Substitutions in a nanobody modelled against a Moraxella bovoculi single-stranded DNA-binding protein

The target was the single-stranded DNA-binding protein of Moraxella bovoculi, possibly a single domain of it.

Target sequence: MINSIILVGRLGQDPELYSFKNGSFITKFSVATSRYWNDRYTGARIQETEWHHIVANHILAKIAFQDFKKGDLVYIEGSLHYKKYRNQQNVEMYYTEIQAKQIYSL

The binder was a nanobody of 124 residues.

Starting sequence: QVQLVESGGSLVQPGGSLRLSCAASGRTSDLYVTGWFRQAPGKEREFVAAILWIGGNTNYADSAKGRFTLSRDNTKNTVYLQMNSLKPDDTAVYYCAAVEEYPWIHYSEFYQYWGQGTQVTVSS

This is the structural model for those sequences.
Amino acid sequence: MINSIILVGRLGQDPELYSFKNGSFITKFSVATSRYWNDRYTGARIQETEWHHIVANHILAKIAFQDFKKGDLVYIEGSLHYKKYRNQQNVEMYYTEIQAKQIYSL
Amino acid sequence: QVQLVESGGSLVQPGGSLRLSCAASGRTSDLYVTGWFRQAPGKEREFVAAILWIGGNTNYADSAKGRFTLSRDNTKNTVYLQMNSLKPDDTAVYYCAAVEEYPWIHYSEFYQYWGQGTQVTVSS
Repeated sequence: MINSIILVGRLGQDPELYSFKNGSFITKFSVATSRYWNDRYTGARIQETEWHHIVANHILAKIAFQDFKKGDLVYIEGSLHYKKYRNQQNVEMYYTEIQAKQIYSL
Repeated sequence: QVQLVESGGSLVQPGGSLRLSCAASGRTSDLYVTGWFRQAPGKEREFVAAILWIGGNTNYADSAKGRFTLSRDNTKNTVYLQMNSLKPDDTAVYYCAAVEEYPWIHYSEFYQYWGQGTQVTVSS
């Protein structure tokens, strides 16, 4: 079975480091991807931008935290994960994350 | 089961300073992140700063970097936001927020607990 995501896009903000009680840490950052086309009926240029939540651990967390900056163009390969949280009304909500397996500054 | 109370908001002149406090009560032992958000009239609520209870890492919005400093007092379960070099654009209601799990800290929807807000007004 395969769960693989490949993205090339730009960071929305500097990476954020998260520490845990056992001394481990992860690095989180968002990556924007855009696509463009012309509307066939109006001819107008259309742009759609989507934001992807990237989580890096182990050596990749260190690399991302030290080497990536807001606006950098990056290559991300990883797996798609559905995570949950509780909102202010204590309702269970879902969001997606990509766990990085490979990252490169381009 | 966590309650947050902000205090310290007031009217100040441009260039002035304020210290905001966020006191937490209730089942506070499980809190992971405490953050500050602000909302000016007619604008969306925006991230200001956050501090992790484990490791003590701090994160600041670009508008706050260099001017605002977070600190905490674990004995009082209180987080402080020291705001220096205040500008009229800093005028807003400031909200303290907290969460038990590691969130995407810039996004208000991931925070479980919210205070009622404290007004900061910077006017010439």

The site lay mostly on strands of the target. It comprised the stretch from E16 to F20, a patch including K28, F29, H53, I54, Y95 and E97, and the region around Y85, with loop residues such as Q13, K21, K70 and Q88 nearby. Residues are numbered sequentially along each chain, without an antibody numbering scheme.

Binding was never measured, and every structure and effect described here is a computational prediction. Each variant was compared with its parent, the best design up to that point.

1. Q112→R replaced a CDR3 glutamine that only grazed target R86 and Q88. With this substitution, binding was predicted to be enhanced, and the variant became the parent. The arginine made only marginal contact with target N87, Q88 and N90. Its longer side chain may have suited this polar edge of the site, but such faint contacts did not explain the gain.

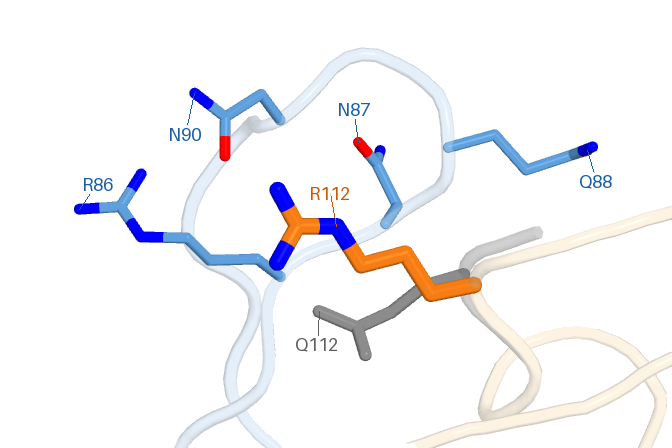
Q112→R beside target R86, N87, Q88 and N90, with the old side chain in gray, the new one in orange and target residues in blue. In every panel, a dashed line is a polar contact in that particular model; a bond that most other predictions lack is treated as absent in the text.

2. Y32→R altered a CDR1 tyrosine that rested against target Y18 and hydrogen-bonded to the backbone of target S19. It produced a large loss in computed binding and was discarded. The arginine kept neither contact and placed its positive charge near target K21. Elsewhere, binder H106 gained a hydrogen bond to target Q13, but the salt bridge from binder K65 to target D14 and the backbone hydrogen bond from binder I105 to target Y18 were lost. Repulsion probably compounded the loss of the ring.

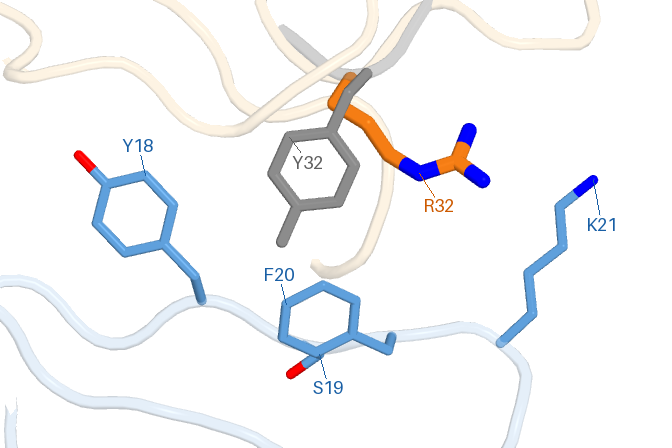
Y32→R with target Y18, S19, F20 and K21.

3. Y32→Q exchanged the same tyrosine, next to target Y18 and S19, for a neutral amide. The modelled grip on the target loosened, and Y32 was retained. Glutamine found no stable partner, and binder K65 and I105 lost the same interactions as before, although binder Y102 now reached target S19. A smaller penalty than with arginine suggested that the missing ring and the added charge had each carried a cost.

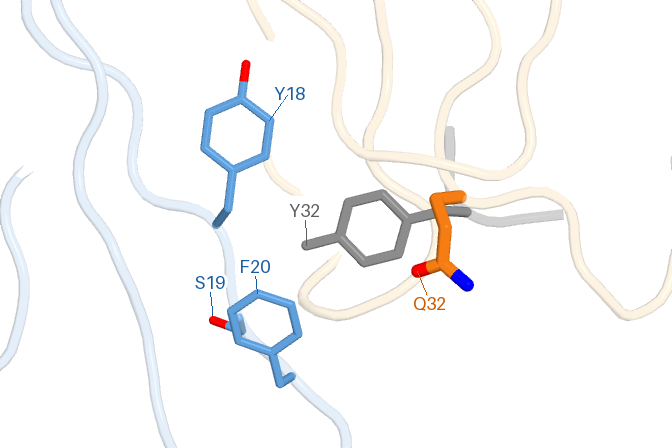
Y32→Q with target Y18, S19 and F20.

4. W104→Y changed a CDR3 tryptophan that sat among target K28, F29, H53, I54, V55, Y95 and E97 and hydrogen-bonded to E97. The prediction was that binding would improve, and this variant became the parent. Tyrosine kept the hydrogen bond and all the packing except that with target V55. Binder N59 and Y107 gained hydrogen bonds to target E16 and S30, respectively, while binder I54 lost contact with target S19 to K21. The smaller ring may have seated the loop better while still offering a donor to the carboxylate.

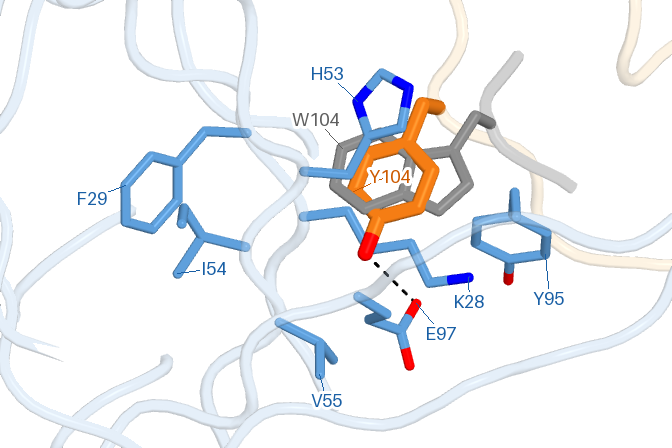
W104→Y among target K28, F29, H53, I54, V55, Y95 and E97.

5. F110→L replaced a CDR3 phenylalanine lying against target H53, Y85 and Y95. In this binder it was a setback for predicted binding and was not kept. Leucine still met both tyrosines but no longer reached the histidine. Binder P103 also lost its packing with target Y18, as did binder E109 with target Y85. In this parent, the smaller side chain may have supported the loop less well.

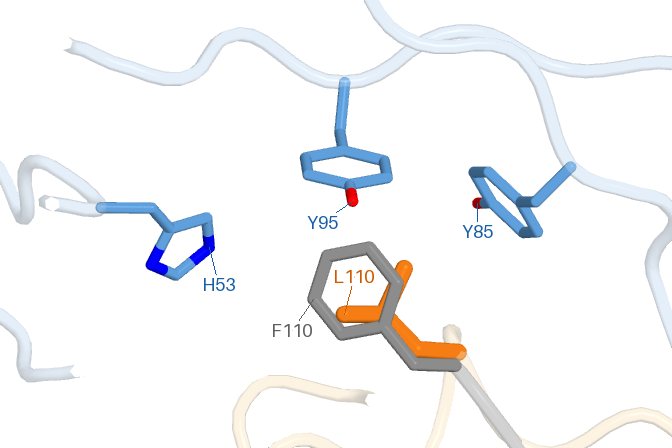
F110→L with target H53, Y85 and Y95.

6. H106→Y altered a CDR3 histidine in contact with target Q13. The variant's computed binding was judged equivalent to that of the parent, which remained in place. Tyrosine preserved the contact and added a hydrogen bond to the backbone of target D14. At the rim of the site, such a bond may have done little more than replace one with water.

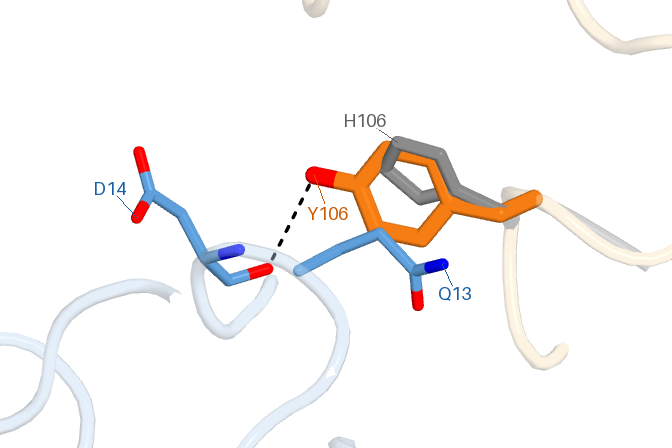
H106→Y with target Q13 and D14.

7. Y104→R replaced the tyrosine that bonded to target E97 and nestled among target K28, F29, H53, I54 and Y95. With arginine there, predicted binding was sharply reduced, and the variant was dropped. It could not be placed reliably on the target, so no contacts were assigned. Although arginine could in principle pair with E97, the patch probably needed a flat ring and disfavored a positive charge near target K28.

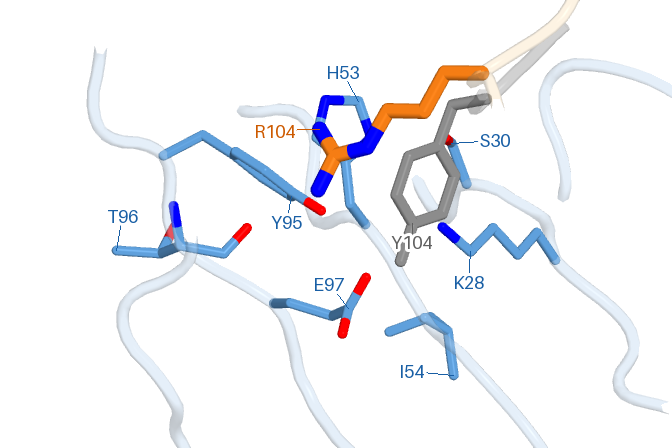
Y104→R, laid onto the parent's pose, with target K28, H53, I54, Y95 and E97.

8. F110→R put a charged side chain in place of the ring touching target H53, Y85 and Y95. This produced a large loss in modelled binding, and F110 stayed. The arginine hydrogen-bonded to the histidine and lay against both tyrosines, and no contacts were lost elsewhere. The contacts alone therefore did not account for the result, but partly burying a charge among aromatic rings may have cost more than the hydrogen bond returned.

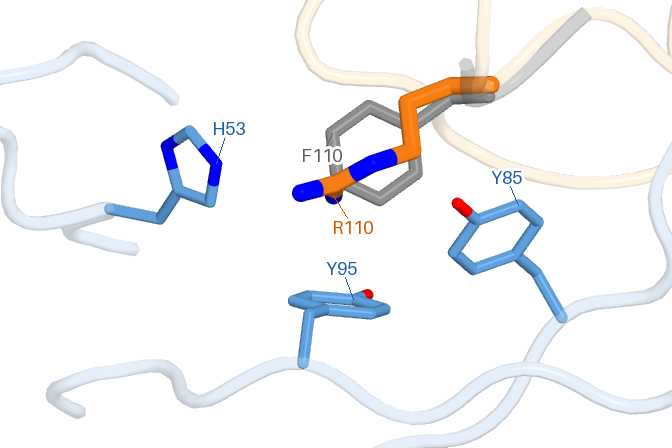
F110→R with target H53, Y85 and Y95.

9. Y102→V shortened a CDR3 residue that leaned on target Y18 and F20 and hydrogen-bonded through its backbone to target K28. The predicted grip neither tightened nor loosened, and the parent was unchanged. Valine maintained these interactions and added packing with K28, while binder I105 regained its backbone hydrogen bond to target Y18. A ring appeared dispensable here so long as both target aromatics stayed covered.

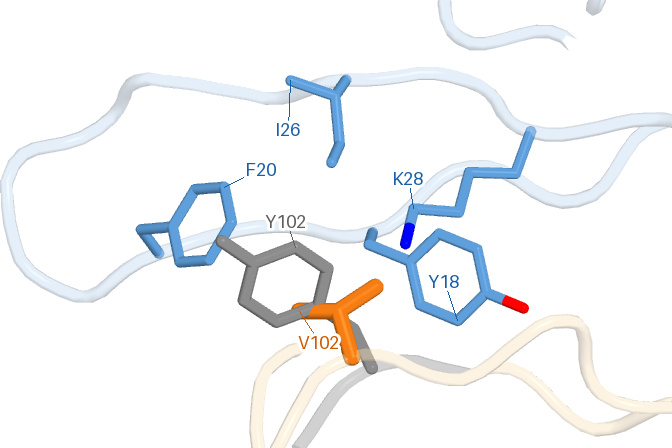
Y102→V with target Y18, F20, I26 and K28.

10. Y104→F removed only the hydroxyl from the ring that bonded to target E97 and filled the patch around target F29 and H53. Binding was expected to weaken, so tyrosine was kept. Phenylalanine retained most of the packing and reached target V55, but lost all contact with E97. Since tryptophan and tyrosine had both bonded to that glutamate, the position seemed to call for an aromatic ring bearing a hydrogen-bond donor.

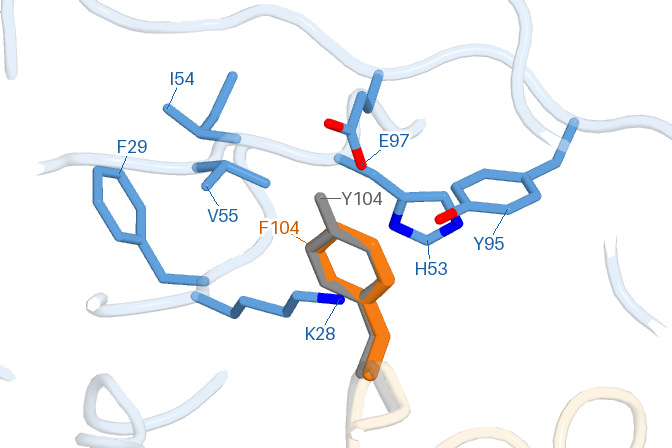
Y104→F among target K28, F29, H53, I54, V55, Y95 and E97.

11. Y102→L introduced leucine for the tyrosine that touched target Y18 and F20 and made a backbone bond to target K28. The substitution was a setback for computed binding and was rejected. Leucine contacted Y18 and K28 and kept the backbone bond, but missed F20. Binder P103 lost its hold on target Y18, and binder N59 its bond to target E16. Given that valine was tolerated, shape probably mattered as well as hydrophobicity.

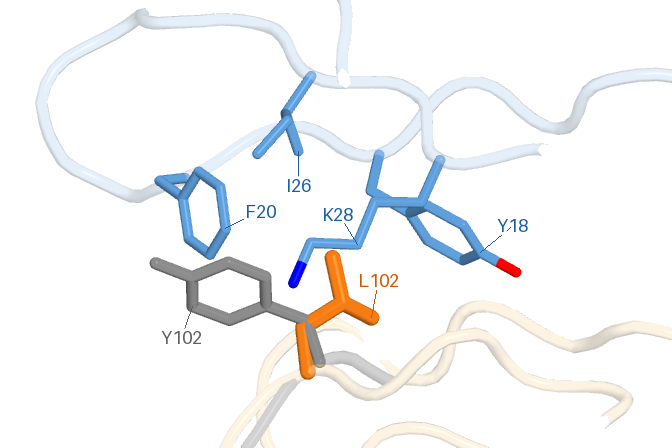
Y102→L with target Y18, F20, I26 and K28.

12. V33→F enlarged a CDR1 valine that just brushed target Y18. Against the parent, the variant's predicted binding was judged much worse, and it was set aside. The new ring made fuller contact with Y18, which did not explain the loss. Its bulk may have crowded the binder's own neighboring loops.

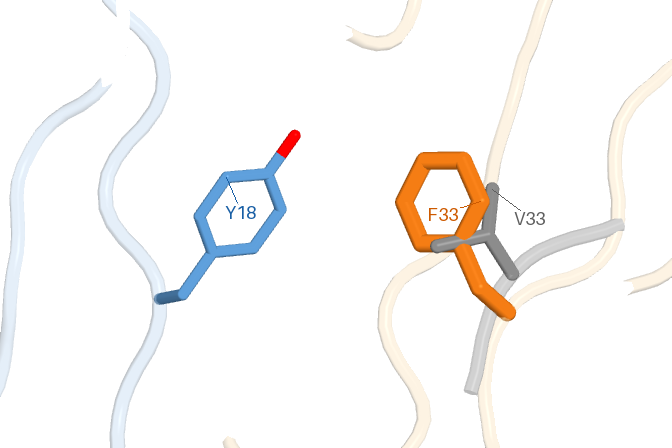
V33→F with target Y18.

13. P103→L replaced a CDR3 proline that lay against target Y18 and hydrogen-bonded to it through the backbone. With leucine in place, modelled binding was reduced, and proline was retained. The hydrogen bond survived, but the side chain now met target Y85 and Y95 instead. Binder Y104 lost contact with target F29, and binder E109 with target Y85. The compact, rigid proline probably helped to set the loop's shape.

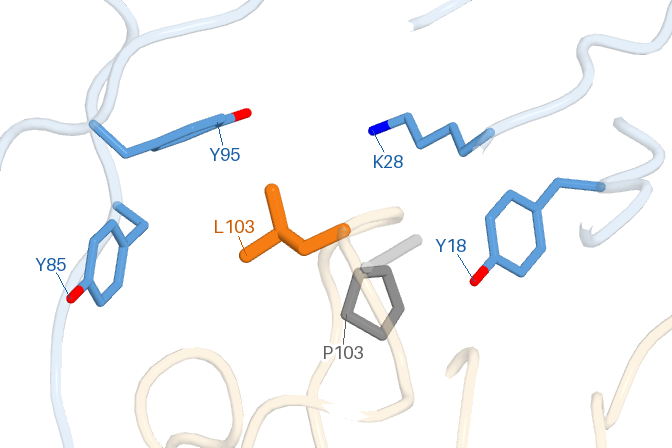
P103→L with target Y18, K28, Y85 and Y95.

14. N59→I changed a CDR2 asparagine that hydrogen-bonded to target E16. It produced a gain in predicted binding, and the variant became the parent. Isoleucine rested against E16 without the hydrogen bond. Binder Y32 gained contact with target F20, and binder I54 with target S19 and F20, whereas binder P103 lost its packing with target Y18 and binder Y107 its bond to target S30. Better seating of CDR1 and CDR2 may have outweighed those losses.

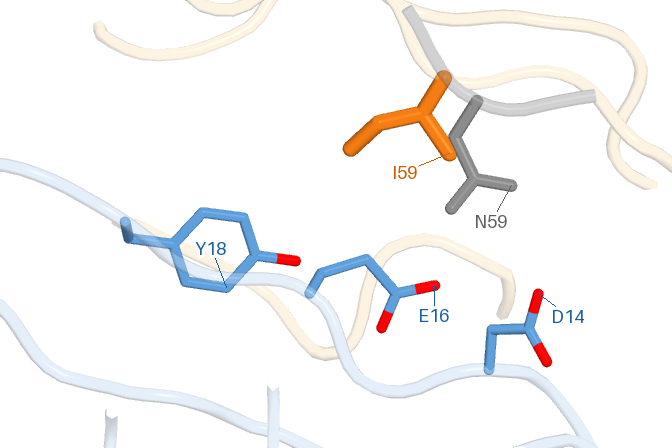
N59→I with target D14, E16 and Y18.

15. P103→W placed a bulky ring at the proline whose backbone bonded to target Y18. The computed grip loosened greatly, and the substitution was not adopted. No dependable binding orientation emerged. As with leucine, the likely causes were added bulk and the loss of proline's backbone constraint.

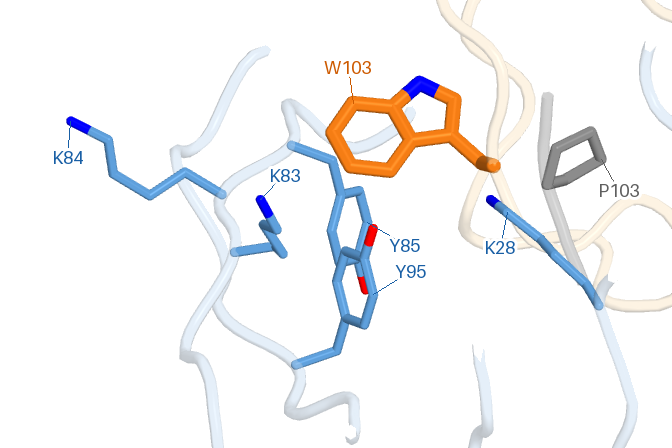
P103→W with target K28, K83, K84, Y85 and Y95.

16. Y102→S truncated the tyrosine, which in this parent covered target Y18, S19 and F20, bonded to the S19 backbone and used its own backbone to bond to target K28. The model indicated that binding would weaken, and Y102 was kept. Serine still touched Y18 and added a side-chain hydrogen bond to K28, but both it and binder I54 lost contact with target S19 and F20. Leucine had also left F20 uncovered whereas valine had not, suggesting that this contact mattered.

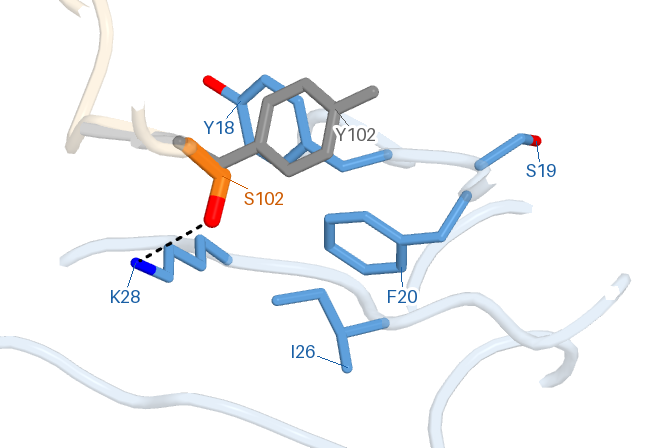
Y102→S with target Y18, S19, F20, I26 and K28.

17. W53→E altered a CDR2 tryptophan that had no persistent contact with the target. The change was neutral for predicted binding and was not carried forward. Glutamate likewise made no lasting contact, and the only addition was packing between binder I105 and target Y18. The position probably tolerated so different a side chain because it lay outside the interface.

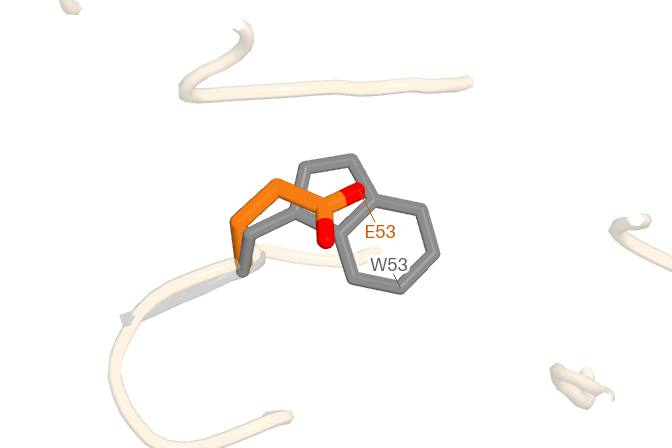
W53→E, with no target residue close enough to be drawn.

18. F110→L was introduced again, now in the parent carrying I59, where the phenylalanine still touched target H53, Y85 and Y95. Computed binding was judged equivalent, and the parent stood. As in variant 5, leucine kept the tyrosines and lost the histidine, and binder E109 lost target Y85. Those shared changes did not explain the differing outcomes, so any advantage of the ring over leucine appeared to depend on the background.

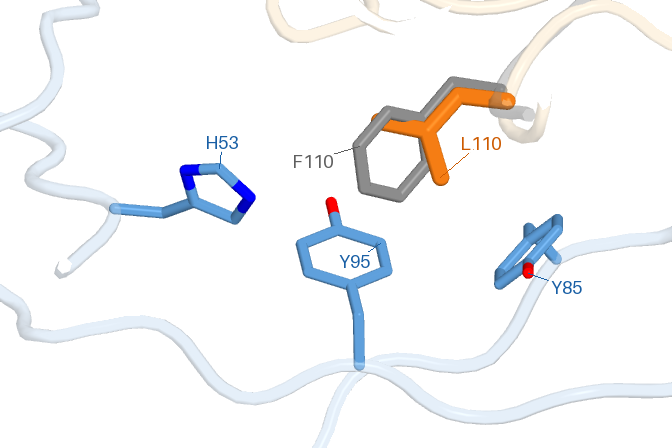
F110→L in the I59 background, with target H53, Y85 and Y95.

19. R112→A removed the arginine side chain, which by now lay along target R86 and hydrogen-bonded to target N90. Predicted binding was greatly reduced, and arginine was retained. Alanine touched target Y85 and formed a main-chain hydrogen bond with target Q88, while binder E109 and W114 gained backbone bonds in the same region. However, binder I54 lost target S19 and F20. The long side chain may have secured this edge and helped position the binder across the site.

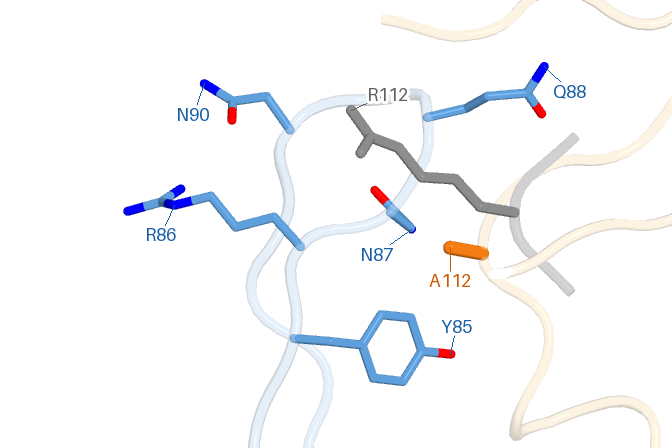
R112→A with target Y85, R86, N87, Q88 and N90.

The best design overall was variant 14, carrying N59→I/W104→Y/Q112→R. Its predicted binding was far better than that of the starting design, and its interface was modelled with confidence.

Final sequence: QVQLVESGGSLVQPGGSLRLSCAASGRTSDLYVTGWFRQAPGKEREFVAAILWIGGNTIYADSAKGRFTLSRDNTKNTVYLQMNSLKPDDTAVYYCAAVEEYPYIHYSEFYRYWGQGTQVTVSS

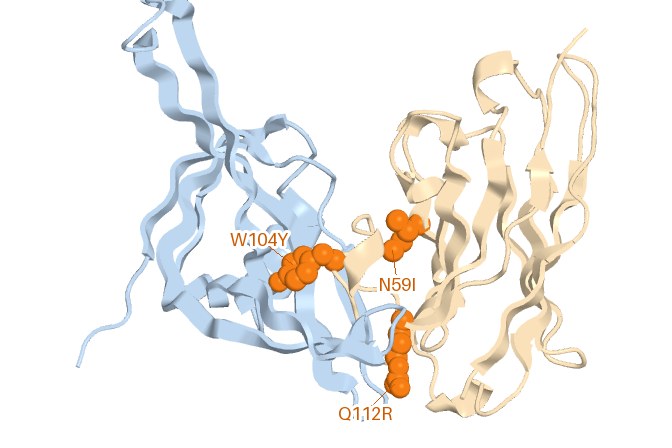
The whole final complex, with the target in pale blue, the binder in pale orange and the side chains that differ from the start as orange spheres.

The predictions favored an interface carried mainly by CDR3. Binder position 104 needed an aromatic ring with a hydrogen-bond donor for target E97, and tyrosine did best. Position 103 favored proline, and position 102 a side chain covering target Y18 and F20, either tyrosine or valine. Position 110 suited a hydrophobic residue against target Y85 and Y95, with phenylalanine more dependable than leucine. Arginine was preferred at 112, beside target R86 and N90. Outside CDR3, the models favored tyrosine at 32 near target F20 and isoleucine at 59 against target E16, while binder positions 53 and 106 each tolerated the one replacement tried.

The predictions disfavored arginine at binder positions 32, 104 and 110, glutamine at 32, added bulk at 33 and 103, leucine or serine at 102, and removal of the hydroxyl at 104 or the long side chain at 112. A new hydrogen bond was not enough in itself, and the models generally preferred side chains that preserved the fit against the target's aromatic surfaces.